# Mutations in an antibody Fv modelled against a BrnT family toxin

Target, a BrnT family toxin from Betaproteobacteria (possibly a single domain of it): MAAALEWDSAVIWPDTRRQYGEPRMAAIGYIGLRLYYVVFVDRAESRRVISLRKANQREVKRYAEA

Starting antibody Fv, heavy and light variable domains: VH: QVQLQQSGAELVRPGTSVKVSCKASGYTFTSYFMQWIKQRPGQGLEWIGVIFPGYGLTDYNANFKGKATLTADKSSSIVYMQLSSLTSDDSAVYFCARDADLKEGFIEYWGQGTTLTVSS VL: DVVMTQTPLSLPVSLGDQASISCSSSQSVVLRGGETALHWYLQKPGQSPKLLIYKLSNRASGVPDRFSGSGSGTYFTLKISRVEAEDLGVYFCSQDSQSPDTFGGGTKLEIK

Co-folded model of the target and the binder:
Amino acid sequence: MAAALEWDSAVIWPDTRRQYGEPRMAAIGYIGLRLYYVVFVDRAESRRVISLRKANQREVKRYAEA
Amino acid sequence: QVQLQQSGAELVRPGTSVKVSCKASGYTFTSYFMQWIKQRPGQGLEWIGVIFPGYGLTDYNANFKGKATLTADKSSSIVYMQLSSLTSDDSAVYFCARDADLKEGFIEYWGQGTTLTVSS
Amino acid sequence: DVVMTQTPLSLPVSLGDQASISCSSSQSVVLRGGETALHWYLQKPGQSPKLLIYKLSNRASGVPDRFSGSGSGTYFTLKISRVEAEDLGVYFCSQDSQSPDTFGGGTKLEIK
Repeated sequence: MAAALEWDSAVIWPDTRRQYGEPRMAAIGYIGLRLYYVVFVDRAESRRVISLRKANQREVKRYAEA
Repeated sequence: QVQLQQSGAELVRPGTSVKVSCKASGYTFTSYFMQWIKQRPGQGLEWIGVIFPGYGLTDYNANFKGKATLTADKSSSIVYMQLSSLTSDDSAVYFCARDADLKEGFIEYWGQGTTLTVSS
Repeated sequence: DVVMTQTPLSLPVSLGDQASISCSSSQSVVLRGGETALHWYLQKPGQSPKLLIYKLSNRASGVPDRFSGSGSGTYFTLKISRVEAEDLGVYFCSQDSQSPDTFGGGTKLEIK
């Protein structure tokens, strides 16, 4: 699942809306033909996807303007 | 072949909760998104939300946050939708629907629908 | 949200007629590479919707070639070259280029 997203071209930022604990990151990136919004946590040698959904209008615009 | 078998019709009272099931067969359950769609007469089709059973990842239409909760049981290949705090506005036919391959994304297969009637 | 608008609401036809159904989107539904995230579904009476056309013009498996989809920009058309009794029901367009997925209001194809 994480390998399907095109990380090299993804727009990535810290997700500061969530609770205490491991820092979470947000990304917008392509899987196939569509943009997806992803929440993930990086660990030393792995990336764990917490949330995955199609990007909404604001997120599509954010990706286009980055 | 791909089949989505939904649970039977429900007649429930306002203020209660209901849990509708969608049993999937004929494909790798954990590899496809499962959508839920509401259909009321005269109001067309409305997207409720989606679950990716392989990771239990969910997303919801803002109109259904707090109303609908999607879960999956990987061992039985069943997706559940719980609707809470039921009102007459929740009376509708509810469909589960499987997306095509992850890279294609469109809804490809639909369950037969579950009719929910909320009546006092 | 992307608003999908269908016309007409009802389309009475005789068997063998050509039928044309329109759908428009409030904004672009184009995916990267130029693909269009515009799909058509048919809901026959008492049944669930069934995929007819995906990504603008691709017929789903088992769909007869009398069905064709086309469009450009934000305006899309489903055509049925010769209506048969099995084609009756409600047609919905949809988009999934961005969340949430949205649907047109439906067009009922019926015999006059």

The site centres on target residues Y30 to Y36 and V49 to Q57, two largely strand segments that mix hydrophobic side chains with the basic R34, R53 and K54. Target M1, A2, E6 and V60 also contribute. Antibody residues are labelled heavy or light and numbered sequentially along each chain. All structures and binding effects are computed, and none is measured. Each mutant is built on, and compared with, the working design, meaning the best one so far.

## Light K55R

Light K55, in CDR-L2, has no steady contact with the target. With arginine here, predicted affinity rises, and the mutant becomes the working design. Light R55 packs against target L33 and heavy K103 gains a backbone hydrogen bond with the same residue, while heavy D59 loses its salt bridge to target R53. The gain may reflect a subtle resettling of the loops rather than the new side-chain contact itself.

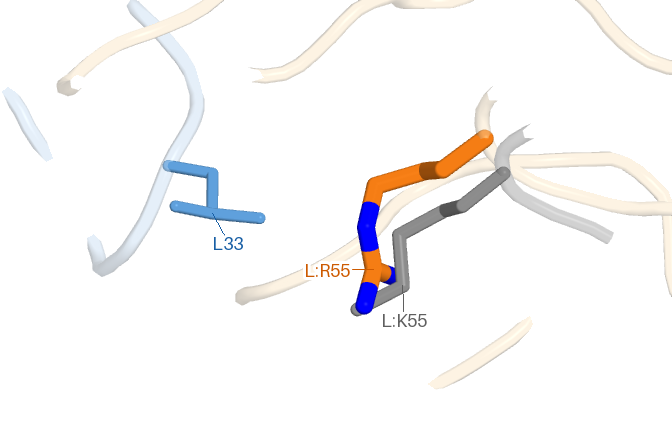
Light K55R beside target L33, with the old side chain in gray, the new one in orange and target residues in blue. Each close-up shows one of several predicted models, with close polar atoms joined by dashes; the text counts only contacts that most of the models share.

## Heavy D99Y

Heavy D99, in CDR-H3, forms a salt bridge with target K54. The tyrosine mutant scores below the working design. It keeps a hydrogen bond to target K54, but heavy L102 loses its contacts with target Y36, and heavy Y55 leaves target M1. New polar contacts to target R34 and K54 apparently do not make up for the missing charge pair and disturbed packing.

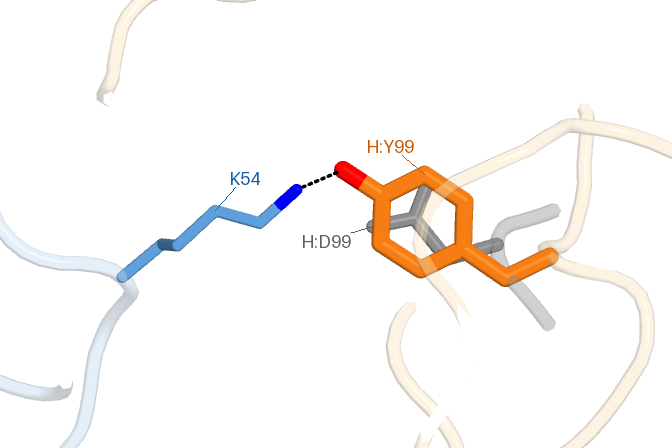
Heavy D99Y with target K54.

## Heavy K103D

Heavy K103 lies against target G32 and shares a backbone hydrogen bond with target L33. Aspartate is predicted to destabilize the complex. It only grazes target I31 to R34, probably because a short, charged side chain suits this largely nonpolar turn less well than the long aliphatic stem of lysine.

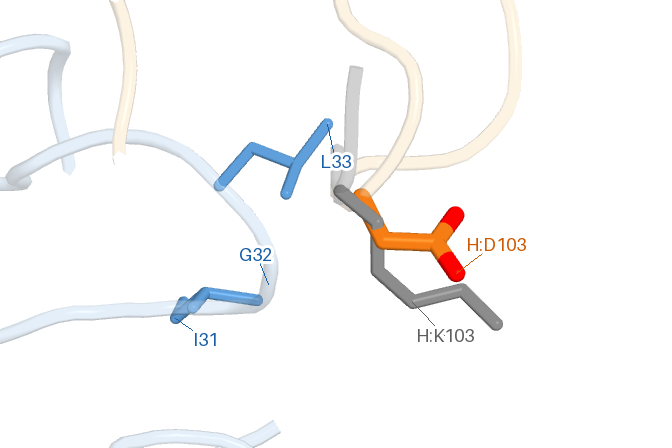
Heavy K103D with target I31, G32 and L33.

## Light L31F

Light L31, in CDR-L1, rests on target L33 and R34. Predicted affinity falls with phenylalanine. The ring touches the same residues, but heavy E104 loses its hydrogen bond involving target R34, and light D96 its salt bridge to target K54. The extra bulk seems to displace neighbouring polar contacts.

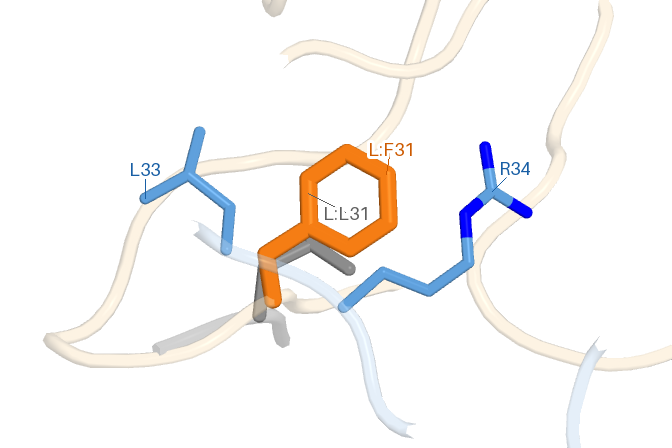
Light L31F with target L33 and R34.

## Heavy D99I

Isoleucine replaces heavy D99, the salt-bridge partner of target K54. Predicted affinity is lower. The new residue makes no steady contact, and heavy K103 and light R55 lose their interactions with target L33, although backbone hydrogen bonds to target R34 and K54 appear elsewhere. Together with the tyrosine mutant, this suggests that the negative charge matters here.

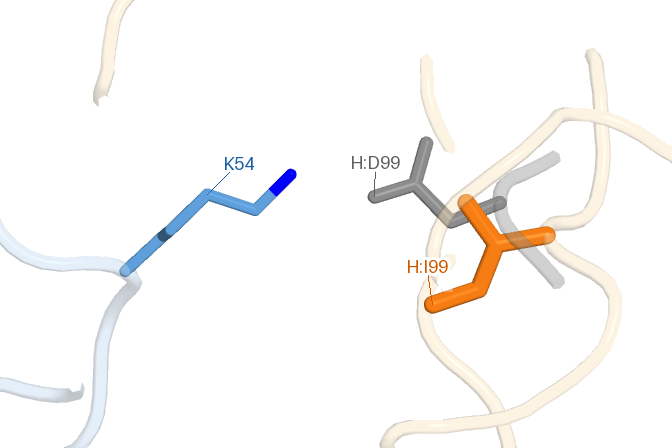
Heavy D99I with target K54.

## Light R32L

Light R32 forms a salt bridge with target E6, packs against target Y30 and L33, and hydrogen-bonds to the backbone of target G32 and L33. With leucine, predicted affinity decreases. The pose shifts, placing light L32 against target V60 and A64 and costing contacts at light L31, light S99 and heavy E104. Arginine probably helps anchor the antibody through a combination of reach, charge and hydrogen bonding.

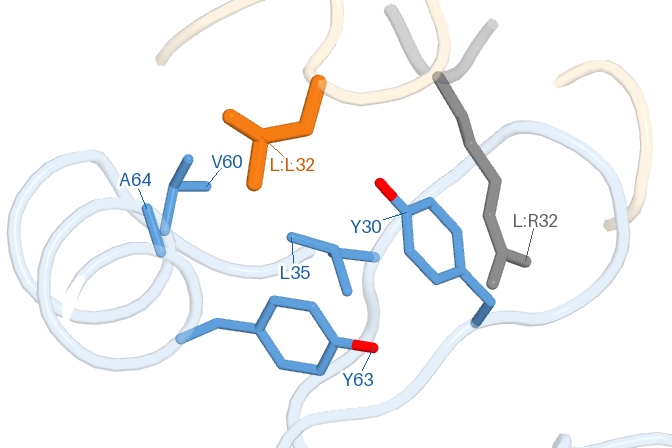
Light R32L with target Y30, L35, V60, Y63 and A64, the old antibody being superimposed on the new pose.

## Heavy E104S

Heavy E104 contacts target R34 through a backbone hydrogen bond. The serine mutant scores about level with the working design and is not retained. The bond persists, suggesting that the glutamate side chain contributes little despite the nearby arginine.

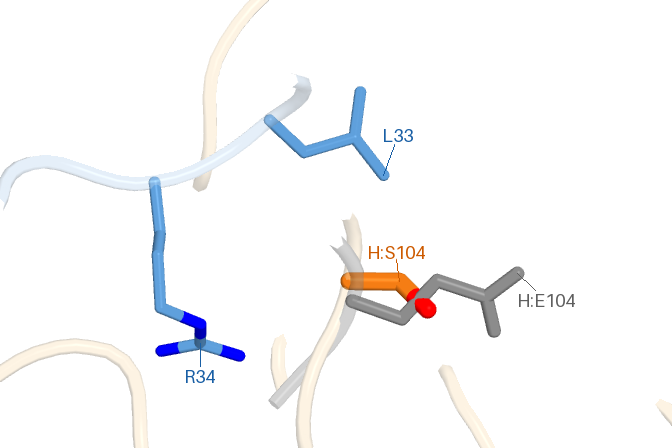
Heavy E104S with target L33 and R34.

## Heavy L102D

Heavy L102 packs against target M1 and Y36 and makes a backbone hydrogen bond to the latter. Predicted affinity falls sharply with aspartate. The mutant cannot be placed reliably on the target, so its contacts are unknown. A likely cause is the cost of burying a carboxylate against a hydrophobic patch.

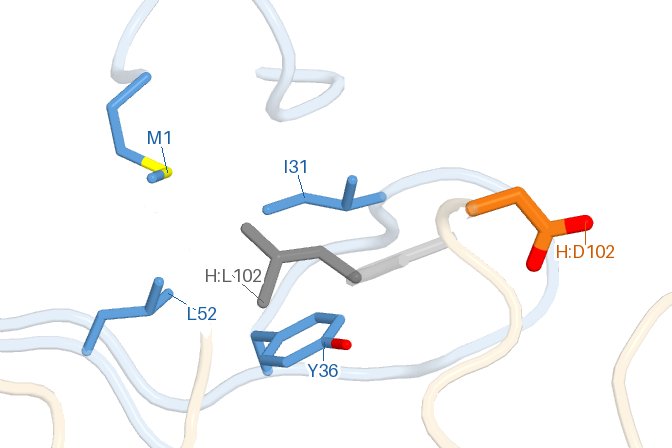
Heavy L102D, superimposed on the earlier design's pose, with target M1, I31, Y36 and L52.

## Light Q98Y

Light Q98, in CDR-L3, lies against target N56 and Q57. Tyrosine leaves predicted affinity essentially unchanged, so the working design stands. The ring keeps both contacts and also reaches target V60, but extra surface at this edge of the site seems to offer little.

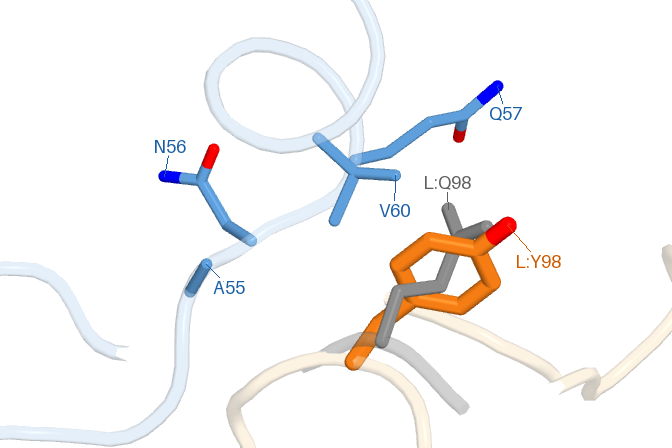
Light Q98Y with target A55, N56, Q57 and V60.

## Heavy G105D

Heavy G105 makes a backbone hydrogen bond to target K54. The aspartate mutant scores below the working design and yields no dependable model of the complex. Although an acid might seem to suit this basic region, the loop may need glycine's small size or backbone freedom.

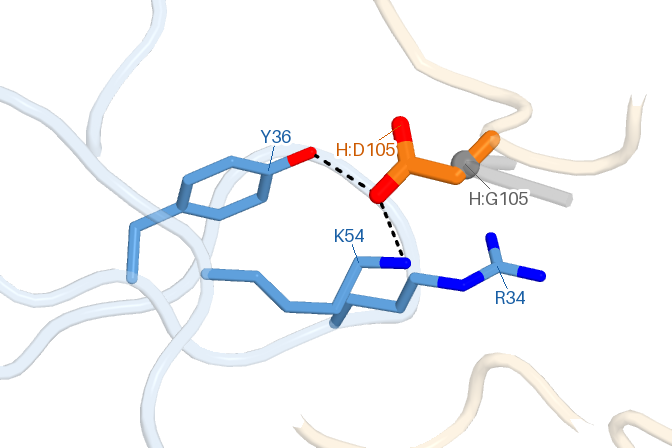
Heavy G105D with target R34, Y36 and K54.

## Light L31W

Tryptophan replaces light L31, which sits against target L33 and R34. The mutation is predicted to destabilize the complex. Both contacts remain and heavy F52 gains one with target L52, but the heavy E104 hydrogen bond and light D96 salt bridge lost with phenylalanine disappear again. The repeated pattern suggests too little room for an aromatic ring.

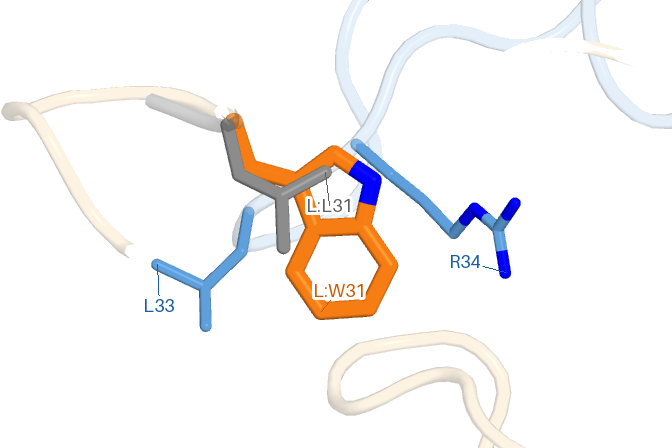
Light L31W with target L33 and R34.

## Heavy L102A

Alanine shortens heavy L102, which touches target M1 and Y36. Predicted affinity decreases, though less than with aspartate. The backbone hydrogen bond and the contact with target M1 survive, but packing against target Y36 is lost. The patch appears to need a nonpolar side chain large enough to fill it.

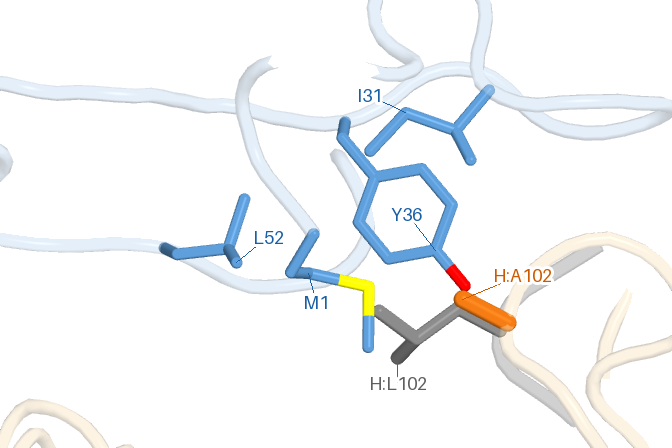
Heavy L102A with target M1, I31, Y36 and L52.

## Light Q98P

Proline replaces light Q98, next to target N56 and Q57. Predicted affinity increases greatly, and this mutant is carried forward as the working design. Proline touches the same two residues, so the contacts do not explain the gain. Its restricted backbone may hold CDR-L3 in a shape that fits the target, which tyrosine would not do.

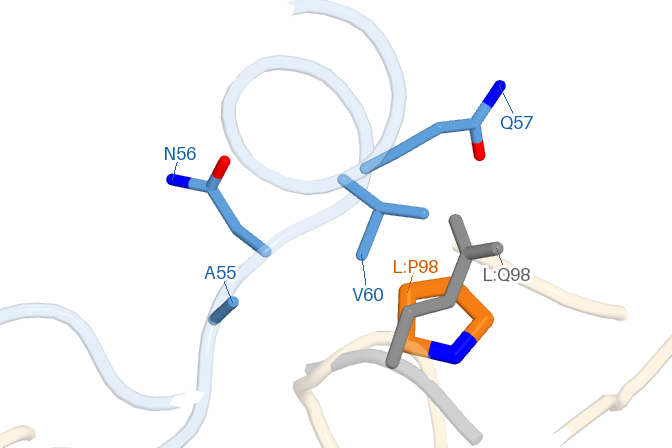
Light Q98P with target A55, N56, Q57 and V60.

## Light R32G

Glycine removes the side chain of light R32, which engages target E6, Y30, G32 and L33. Predicted affinity is lower. Only the backbone hydrogen bond with target L33 remains. As with leucine, the loss points to a real contribution from the arginine side chain.

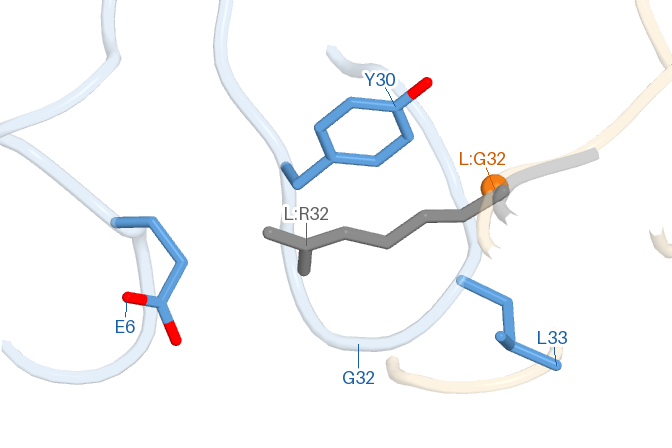
Light R32G with target E6, Y30, G32 and L33.

## Heavy L57N

Heavy L57, in CDR-H2, packs along target I50, S51 and L52. Asparagine is predicted to stabilize the complex and joins the working design. It stays against target S51 and hydrogen-bonds to the backbone of target L52. Heavy Y55 moves from target M1 onto I50 and S51, heavy F33 gains contact with target R53, and heavy G105 loses its bond to target K54. The amide probably satisfies an exposed strand backbone while letting the neighbouring rings pack more closely.

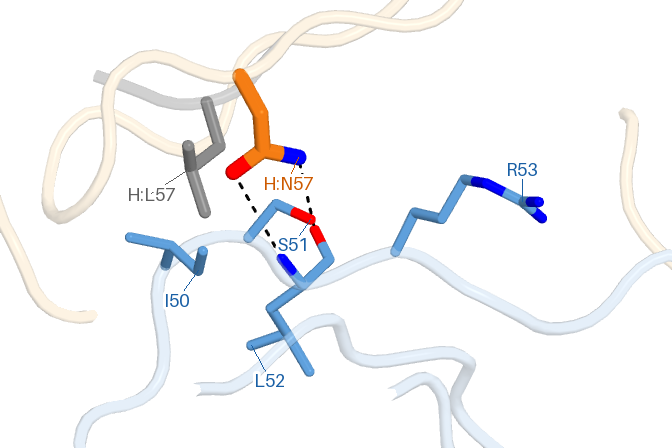
Heavy L57N with target I50, S51, L52 and R53.

## Light R55V

Light R55 packs against target L33. With valine, predicted affinity is about the same, and arginine is kept. Valine has no steady target contact and light E35 also leaves target L33, while heavy G105 regains its bond to target K54. The arginine contact thus looks dispensable in this background, leaving the earlier advantage over lysine without a clear explanation.

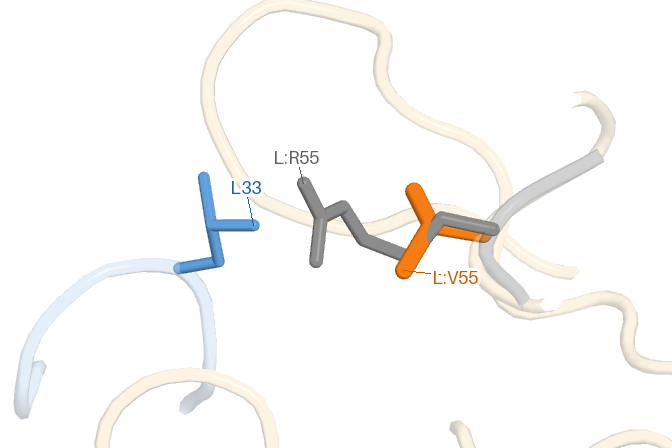
Light R55V with target L33.

## Final design

The best design combines light K55R, light Q98P and heavy L57N. It scores far above the starting antibody, and its interface is modelled with confidence.

Final sequence: VH: QVQLQQSGAELVRPGTSVKVSCKASGYTFTSYFMQWIKQRPGQGLEWIGVIFPGYGNTDYNANFKGKATLTADKSSSIVYMQLSSLTSDDSAVYFCARDADLKEGFIEYWGQGTTLTVSS VL: DVVMTQTPLSLPVSLGDQASISCSSSQSVVLRGGETALHWYLQKPGQSPKLLIYRLSNRASGVPDRFSGSGSGTYFTLKISRVEAEDLGVYFCSQDSPSPDTFGGGTKLEIK

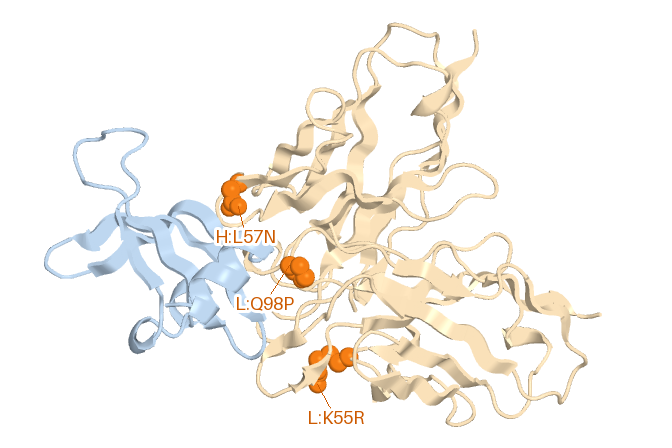
The final complex, with the target in pale blue, the antibody in pale orange and the mutated side chains as orange spheres.

## What the target asks of a binder

The predictions favor a substantial aliphatic side chain at heavy 102, against target M1, I31, Y36 and L52, with the aromatic heavy F33, F52 and Y55 covering the adjoining surface. They favor acids around target K54 and R34: heavy D99 outperforms both replacements, and the untested light D96 and D101 also form salt bridges there. Around the target's Y30 to L33 segment, they favor arginine at light 32, which also reaches target E6, along with leucine at light 31 and lysine at heavy 103.

The largest predicted gain comes from proline at light 98, plausibly through loop shape. Asparagine at heavy 57 adds a further gain, pairing with the target's strand backbone. Heavy 104 tolerates serine, and light 55 accepts arginine or valine.

The predictions disfavor aromatic bulk at light 31, loss of the charges at light 32 and heavy 99, and trimming heavy 102 to alanine. Aspartate at heavy 102, 103 or 105 is also disfavored, so a basic site does not reward negative charge everywhere.